Interviewer: The target is a hemerythrin-like domain-containing protein from Hydrogenophaga.

Target sequence: MNPGADEGADGPLVWDDRLDSGVLAIDLQHRVLFQLLQRVASIQPADSGTALDEVLAQLQTYADYHFRYEEAWMLRQQADATTHAQHLRLHSGFVERLSAMKLQLEQGRLTILDLERFLRRWLIGHILEQDMPIIRRVQAQAPAS

Starting minibinder: SLEEVIERLREVGFTDDFIDYLKKIIESFEVERDEDGNITTVRFYFGDEESLDININTKRIIFKDPELDRQ

A model of the two together, with the target as the first chain:
């Protein structure tokens, strides 16, 4: 049994080979999200205004694209409608949460550390617990082509 | 040269793990340069016409899939 987001969420943000699904485009996009998270984690308090706004805007834009890619990929692979709908809800929930956290940062009600911990926990947990089971199932039932 | 691209990625903060993965999967790449010859954008191609565009100056990263982008 491998630790999930609920057991190992506080460690350093390090790519783990378990996150590789074998779908190259999805794996690359997840690795880009890791790079963006590392930028969030590296922001100094003195630079947090402009630098943070820029990296969060990029993170939000990139995450929106990545989720559209994943959702389209799952639909093309004929994932069942319930699984697909659940993924759409999880992705929308993340986007809404990220938007809310950006406001909380602007209001001084959230720290950069709080944001980084949420993003890390969500991303690793989402990949391992939601994306991977679907990708593995699709790959195990690949069409006869 | 790929070596020049890799050095620029490290300079702007991409990790060796990311760079090593990118080197493993890319099929080709293109660079854009400013008037002084400095790399401004690198575009990595892989798979079915998909690309990853990295702006060295802004550190902006864009994934492009022509099929998804047409919708």

Designer: All structures and binding effects here are computed, not measured, and may be mistaken.

Interviewer: How does L52K/R60L in the binder affect the favourability of binding?

Designer: It is predicted to fall sharply, with no reliable bound structure. Binder Leu52 normally rests against target Leu28 and Val32, while Arg60 only grazes target Gln58. Putting a charge into that greasy patch is the likelier problem.

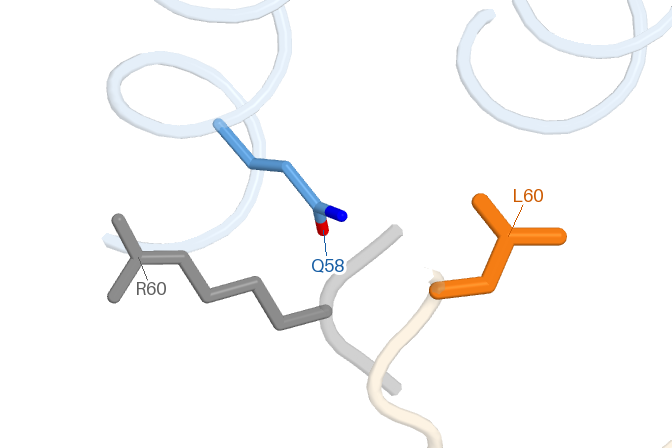
R60L near target Gln58, overlaid on the earlier pose, with the old side chain gray, the new orange and target residues blue. The close-ups each come from a single predicted structure, whose polar contacts are dashed; the text goes by what most predictions agree on, which may be fewer bonds.

Interviewer: Suppose T41I/R60I/L68F were present. Would this be a poorer binder?

Designer: No, a better one by prediction, and it becomes the working design. In the binder's third helix, Phe68 keeps leucine's contacts with target Tyr65, Arg68 and Tyr69 and adds Ala72. Ile60 settles against target Gln58, while Ile41 makes no lasting contact. A ring should suit those tyrosines, but the substitutions share the credit.

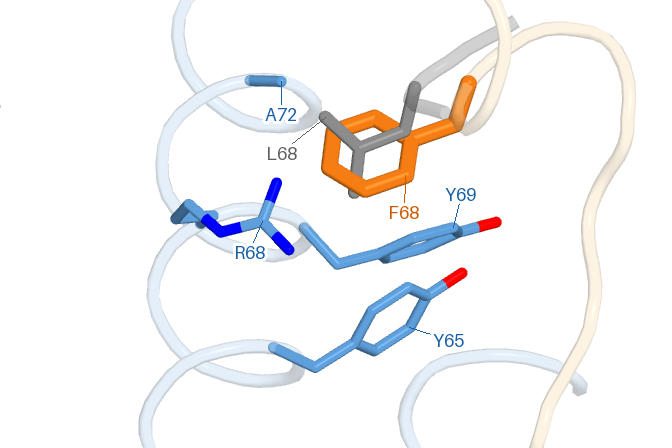
L68F with target Tyr65, Arg68, Tyr69 and Ala72.

Interviewer: Does T15Y/L52M enhance binding?

Designer: No, predicted binding is about the same, so the working design stands. Binder loop residue 15 trades hydrogen bonds to target Gln35 for one to the Gln38 backbone, and also meets Arg39. Met52 keeps target Leu28 but loses Val32. Gains and losses may cancel.

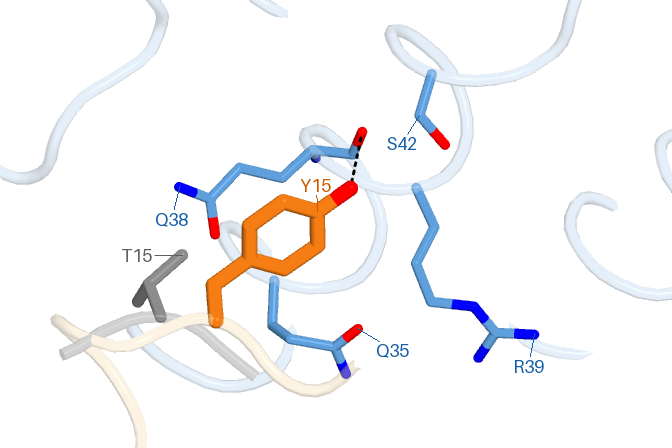
T15Y with target Gln35, Gln38, Arg39 and Ser42.

Interviewer: Which way does affinity move with Y21W/F68D?

Designer: Far downward in the prediction, with no trustworthy placement. Binder Tyr21, in the second helix, lies against target Leu28 and Arg31, where tryptophan may be too bulky. Aspartate also replaces the ring beside the target's tyrosines with a small charge. Either could be responsible.

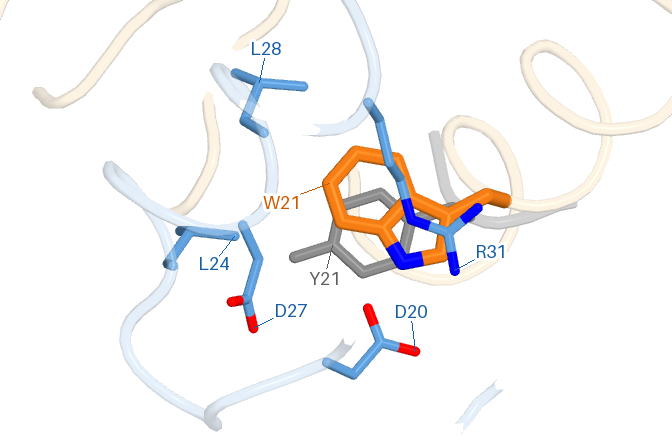
Y21W with target Asp20, Leu24, Asp27, Leu28 and Arg31.

Interviewer: What does F14S/D17Q/L52Y do to the favourability of binding?

Designer: The computed value drops steeply. Binder Ser14 scarcely reaches target Gln35, which phenylalanine covered, although Gln17 gains a hydrogen bond to the target's Trp15 backbone. Tyr52 shifts from target Val32 toward Leu24 and Ala25, and binder Ile25 loses Leu24 and Leu28. The larger ring may disturb the hydrophobic fit.

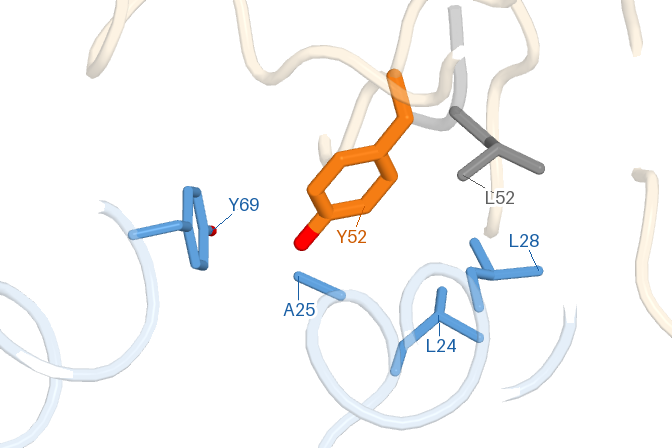
L52Y with target Leu24, Ala25, Leu28 and Tyr69, the old binder overlaid on the new pose.

Interviewer: Would F18A/Y21F/F68K make a poorer binder?

Designer: Yes, a much poorer one is expected, and no credible complex emerges. Alanine removes the binder ring lying across target Arg31, Val32 and Gln35, and lysine brings positive charge near target Arg68. Both look more damaging than losing the hydroxyl of binder Tyr21.

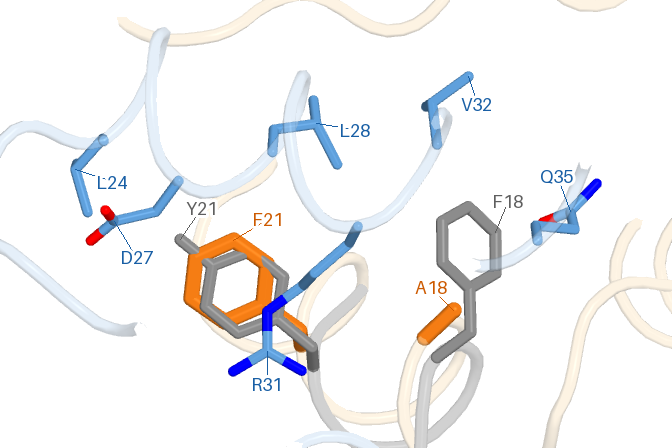
Y21F and F18A with target Leu24, Asp27, Leu28, Arg31, Val32 and Gln35.

Interviewer: Does F14W/I60V enhance binding?

Designer: No, it reduces predicted binding. Binder Trp14 meets target Gln35 just as phenylalanine does, so its bulk finds no new partner. The shorter Val60, on the binder's fourth strand, nearly loses target Gln58, which may contribute.

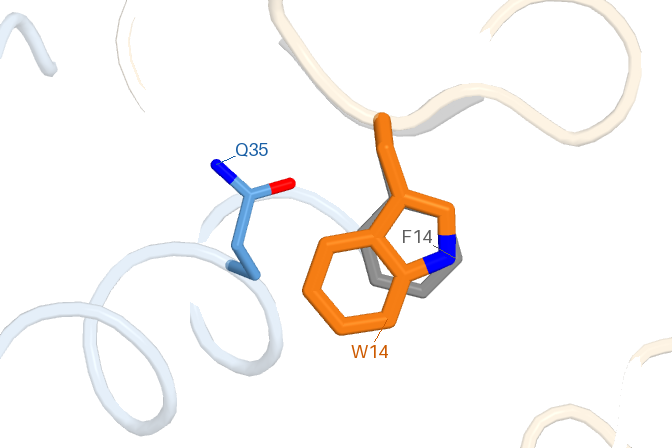
F14W with target Gln35.

Interviewer: Where does affinity go with F14R/K59E/D65F?

Designer: It is predicted to stay about level, and the mutant is set aside. Binder Arg14 largely leaves target Gln35, and Glu59 gives up Arg39. Binder Phe65 exchanges a hydrogen bond to target Tyr69 for packing against Ala25, Gln29, Tyr65 and Tyr69, perhaps offsetting those losses.

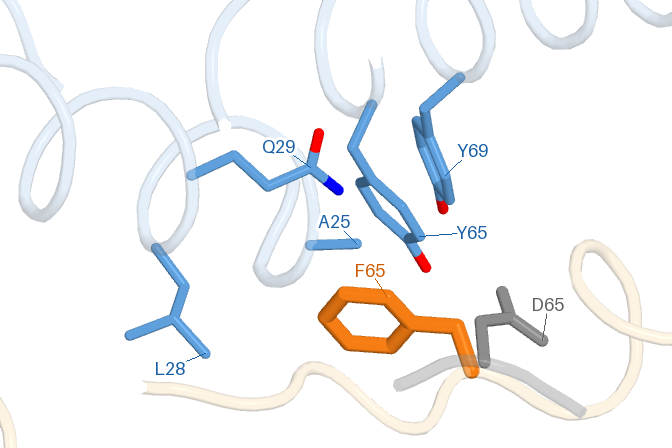
D65F with target Ala25, Leu28, Gln29, Tyr65 and Tyr69.

Interviewer: How is favourability affected by L52I/F63N/K64M?

Designer: It goes down heavily in the model. Binder Phe63, on the fourth strand, nestles among target Ala25, Leu28, Gln29, Tyr62, Tyr65 and Tyr69, whereas asparagine only brushes Tyr65. Ile52 loses target Val32, and residue 64 stays peripheral. Emptying the ring's site is probably the main cost.

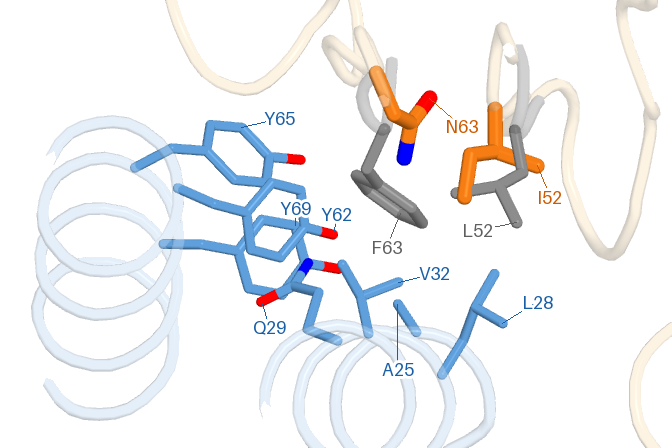
F63N and L52I with target Ala25, Leu28, Gln29, Val32, Tyr62, Tyr65 and Tyr69.

Interviewer: Suppose T15S/E67R/F68L were present. Would binding be poorer?

Designer: Yes, far poorer by prediction. Binder Ser15 preserves the hydrogen bonds to target Gln35. However, the restored Leu68 no longer reaches target Ala72, and binder Arg67 sits close to target Arg76. Charge repulsion may compound the reduced packing.

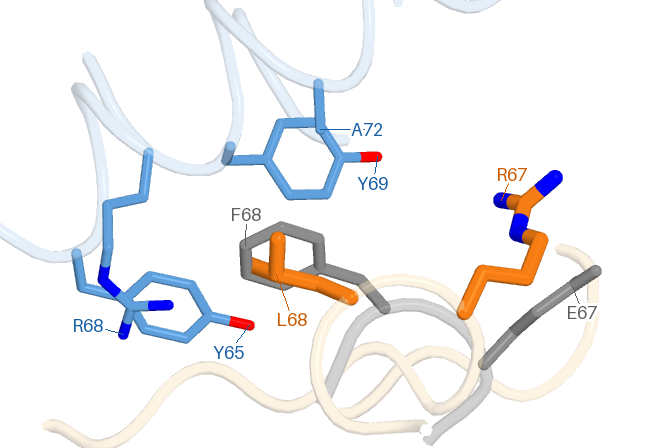
F68L and E67R with target Tyr65, Arg68, Tyr69 and Ala72.

Interviewer: Does L22F/F63Y/K64V enhance binding?

Designer: No, modelled binding weakens. Binder Phe22 gains contact with target Leu28, while Tyr63 loses Leu28 but keeps its other neighbours. Val64, like lysine, just skims target Tyr65. The added hydroxyl may fit poorly, though these small shifts don't clearly explain the decline.

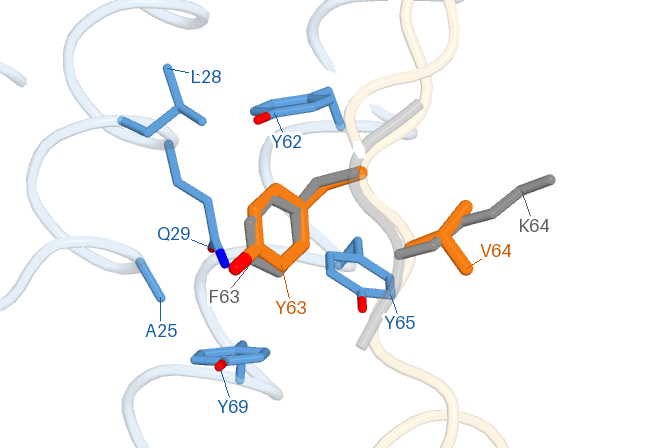
F63Y and K64V with target Ala25, Leu28, Gln29, Tyr62, Tyr65 and Tyr69.

Interviewer: Which direction does affinity take with F18M/F63K?

Designer: Steeply downward, the prediction says, without a dependable docking. The binder loses the ring over target Val32 and the ring among the target's tyrosines together. Methionine is at least nonpolar, but lysine would probably pay heavily to bury its charge.

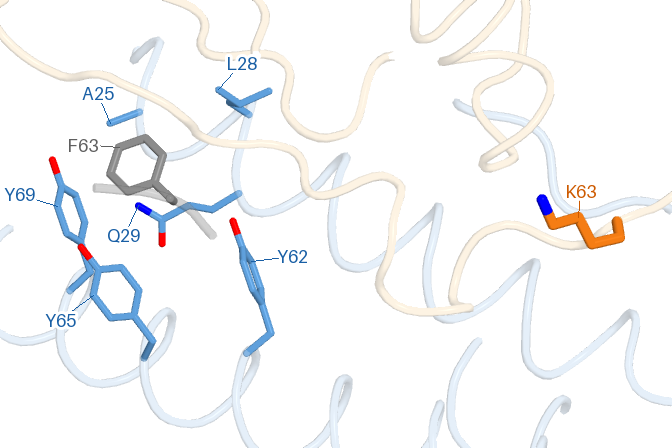
F63K overlaid on the earlier pose, with target Ala25, Leu28, Gln29, Tyr62, Tyr65 and Tyr69.

Interviewer: What happens to favourability with T15Y/F18W?

Designer: It is computed to go down. Binder Tyr15 touches target Gln38 but gives up the hydrogen bonds to Gln35. Trp18 keeps target Arg31 while losing Val32 and Gln35. Since Tyr15 was tolerated alongside Met52, the oversized ring at 18 is the stronger suspect.

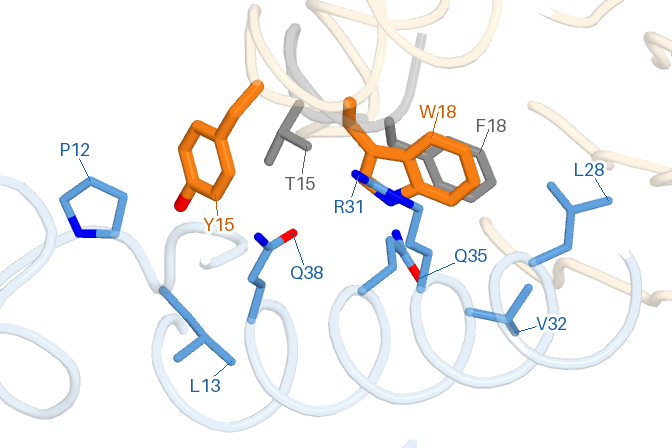
F18W and T15Y with target Pro12, Leu13, Leu28, Arg31, Val32, Gln35 and Gln38.

Interviewer: Would L22W/F63L give a poorer binder?

Designer: Yes, a much poorer one in the model. Binder Trp22 finds no stable partner on the target. Leu63 retains target Gln29, Tyr62 and Tyr65 but loses Ala25, Leu28 and Tyr69. This suggests the site needs a ring's reach as well as hydrophobicity.

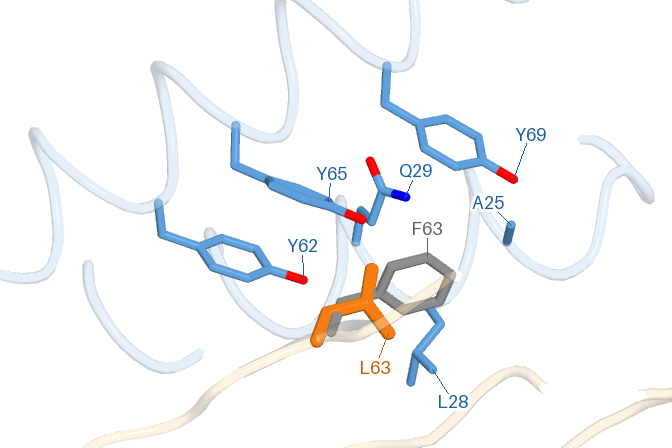
F63L with target Ala25, Leu28, Gln29, Tyr62, Tyr65 and Tyr69.

Interviewer: Does Y21S/K59L/F68N enhance binding?

Designer: No, predicted binding falls greatly, and the binder's position becomes uncertain. Small polar groups replace the rings covering target Leu28 and Arg31 and the area around Tyr65 and Tyr69, probably leaving too little packing. Binder Lys59 normally lies against target Arg39, and leucine's effect there cannot be separated.

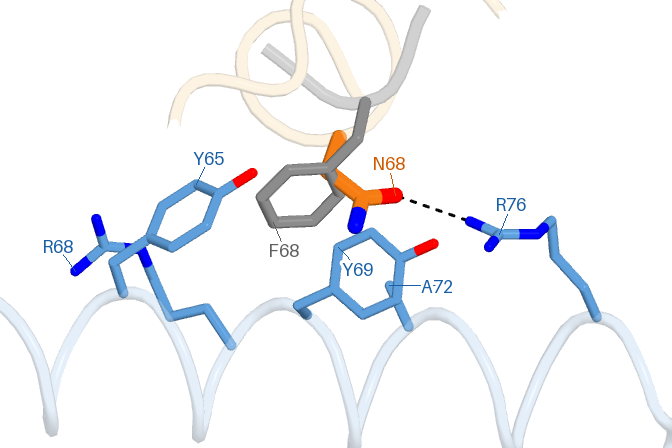
F68N with target Tyr65, Arg68, Tyr69, Ala72 and Arg76.

Interviewer: Which way does affinity move with T15A/E50N?

Designer: Upward, by prediction, making this the working design. Binder Ala15 gives up the hydrogen bonds to target Gln35, while nearby Asp17 gains bonds to target Gln38 and the Trp15 backbone. In another binder loop, Asn50 removes a charge and lightly brushes target Ala25 and Tyr69. Asp17 made those same bonds in T15Y/L52M without a net gain, so the contacts don't fully explain this.

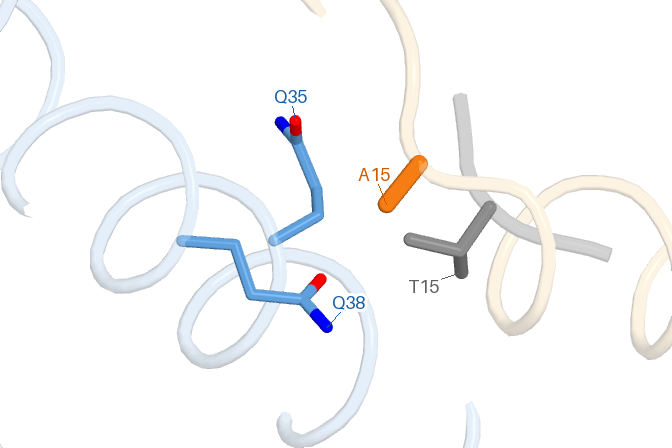
T15A with target Gln35 and Gln38.

Interviewer: How does L52T/F68A affect favourability?

Designer: It is predicted to plunge, leaving no convincing bound arrangement. Threonine offers target Leu28 less nonpolar surface than binder Leu52 does, and alanine is too short to span target Tyr65, Arg68, Tyr69 and Ala72. Neither adds charge, so lost packing seems the likely cause.

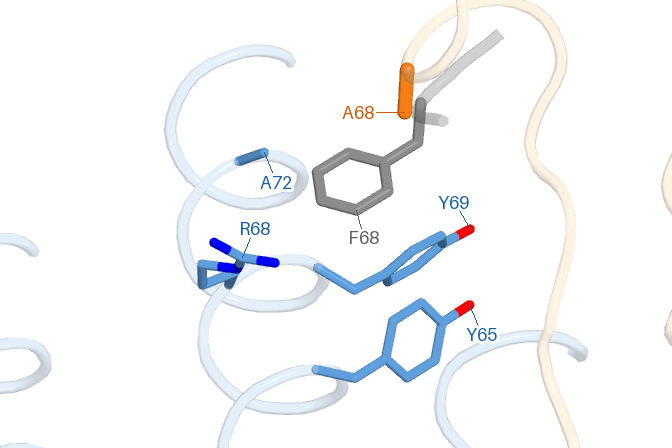
F68A with target Tyr65, Arg68, Tyr69 and Ala72.

Interviewer: Suppose V12A/I25V/K59L were present. Would this be a poorer binder?

Designer: No, it is expected to be about as good, and the working design stays. Binder residue 12 remains off the interface, and Val25 still meets target Leu24. Leu59 keeps target Arg39 and adds a backbone hydrogen bond to it, while binder Thr58 loses one to target Gln58. The main contacts survive.

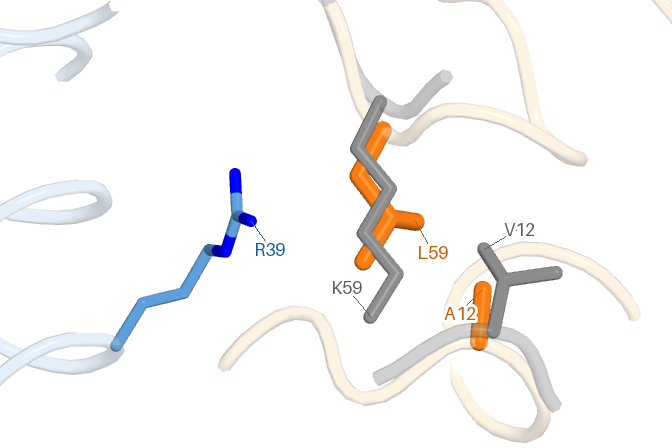
K59L and V12A with target Arg39.

Interviewer: Which design comes out best overall?

Designer: The one carrying T15A/T41I/E50N/R60I/L68F, with a confidently modelled interface and better predicted binding than the start.

Final sequence: SLEEVIERLREVGFADDFIDYLKKIIESFEVERDEDGNITIVRFYFGDENSLDININTKIIIFKDPEFDRQ

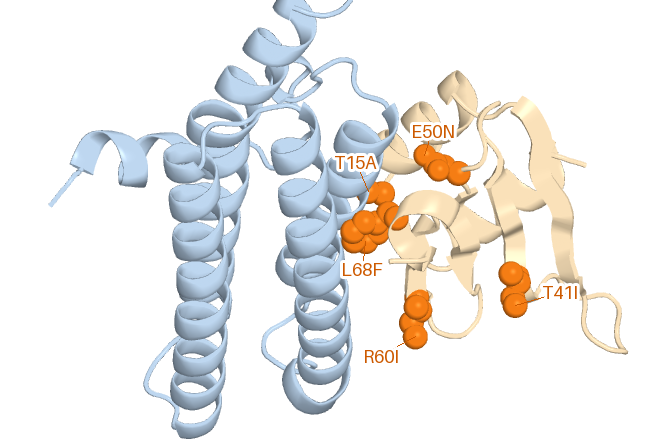
The final complex, with the target pale blue, the binder pale orange and side chains differing from the start as orange spheres.

Interviewer: What does this target want from a binder?

Designer: The predictions favor broad nonpolar coverage of its helices. Binder Phe63 fills the site between target Ala25, Leu28, Gln29, Tyr65 and Tyr69, and Phe68 extends the coverage to Arg68 and Ala72. Binder Phe18 covers target Arg31, Val32 and Gln35, with Tyr21 and Leu52 against Leu28. At binder position 52, methionine also appears tolerable.

At the edges, they favor binder Ile60 against target Gln58 and Asp17 bonding to Trp15 and Gln38, while binder positions 15, 25, 59 and 65 allow some variety. They argue against small, polar or charged replacements at binder 18, 52, 63 and 68, extra bulk at 18, 52 or 63, and positive charge near target Arg76. Every mutant combines substitutions, so each preference remains an inference.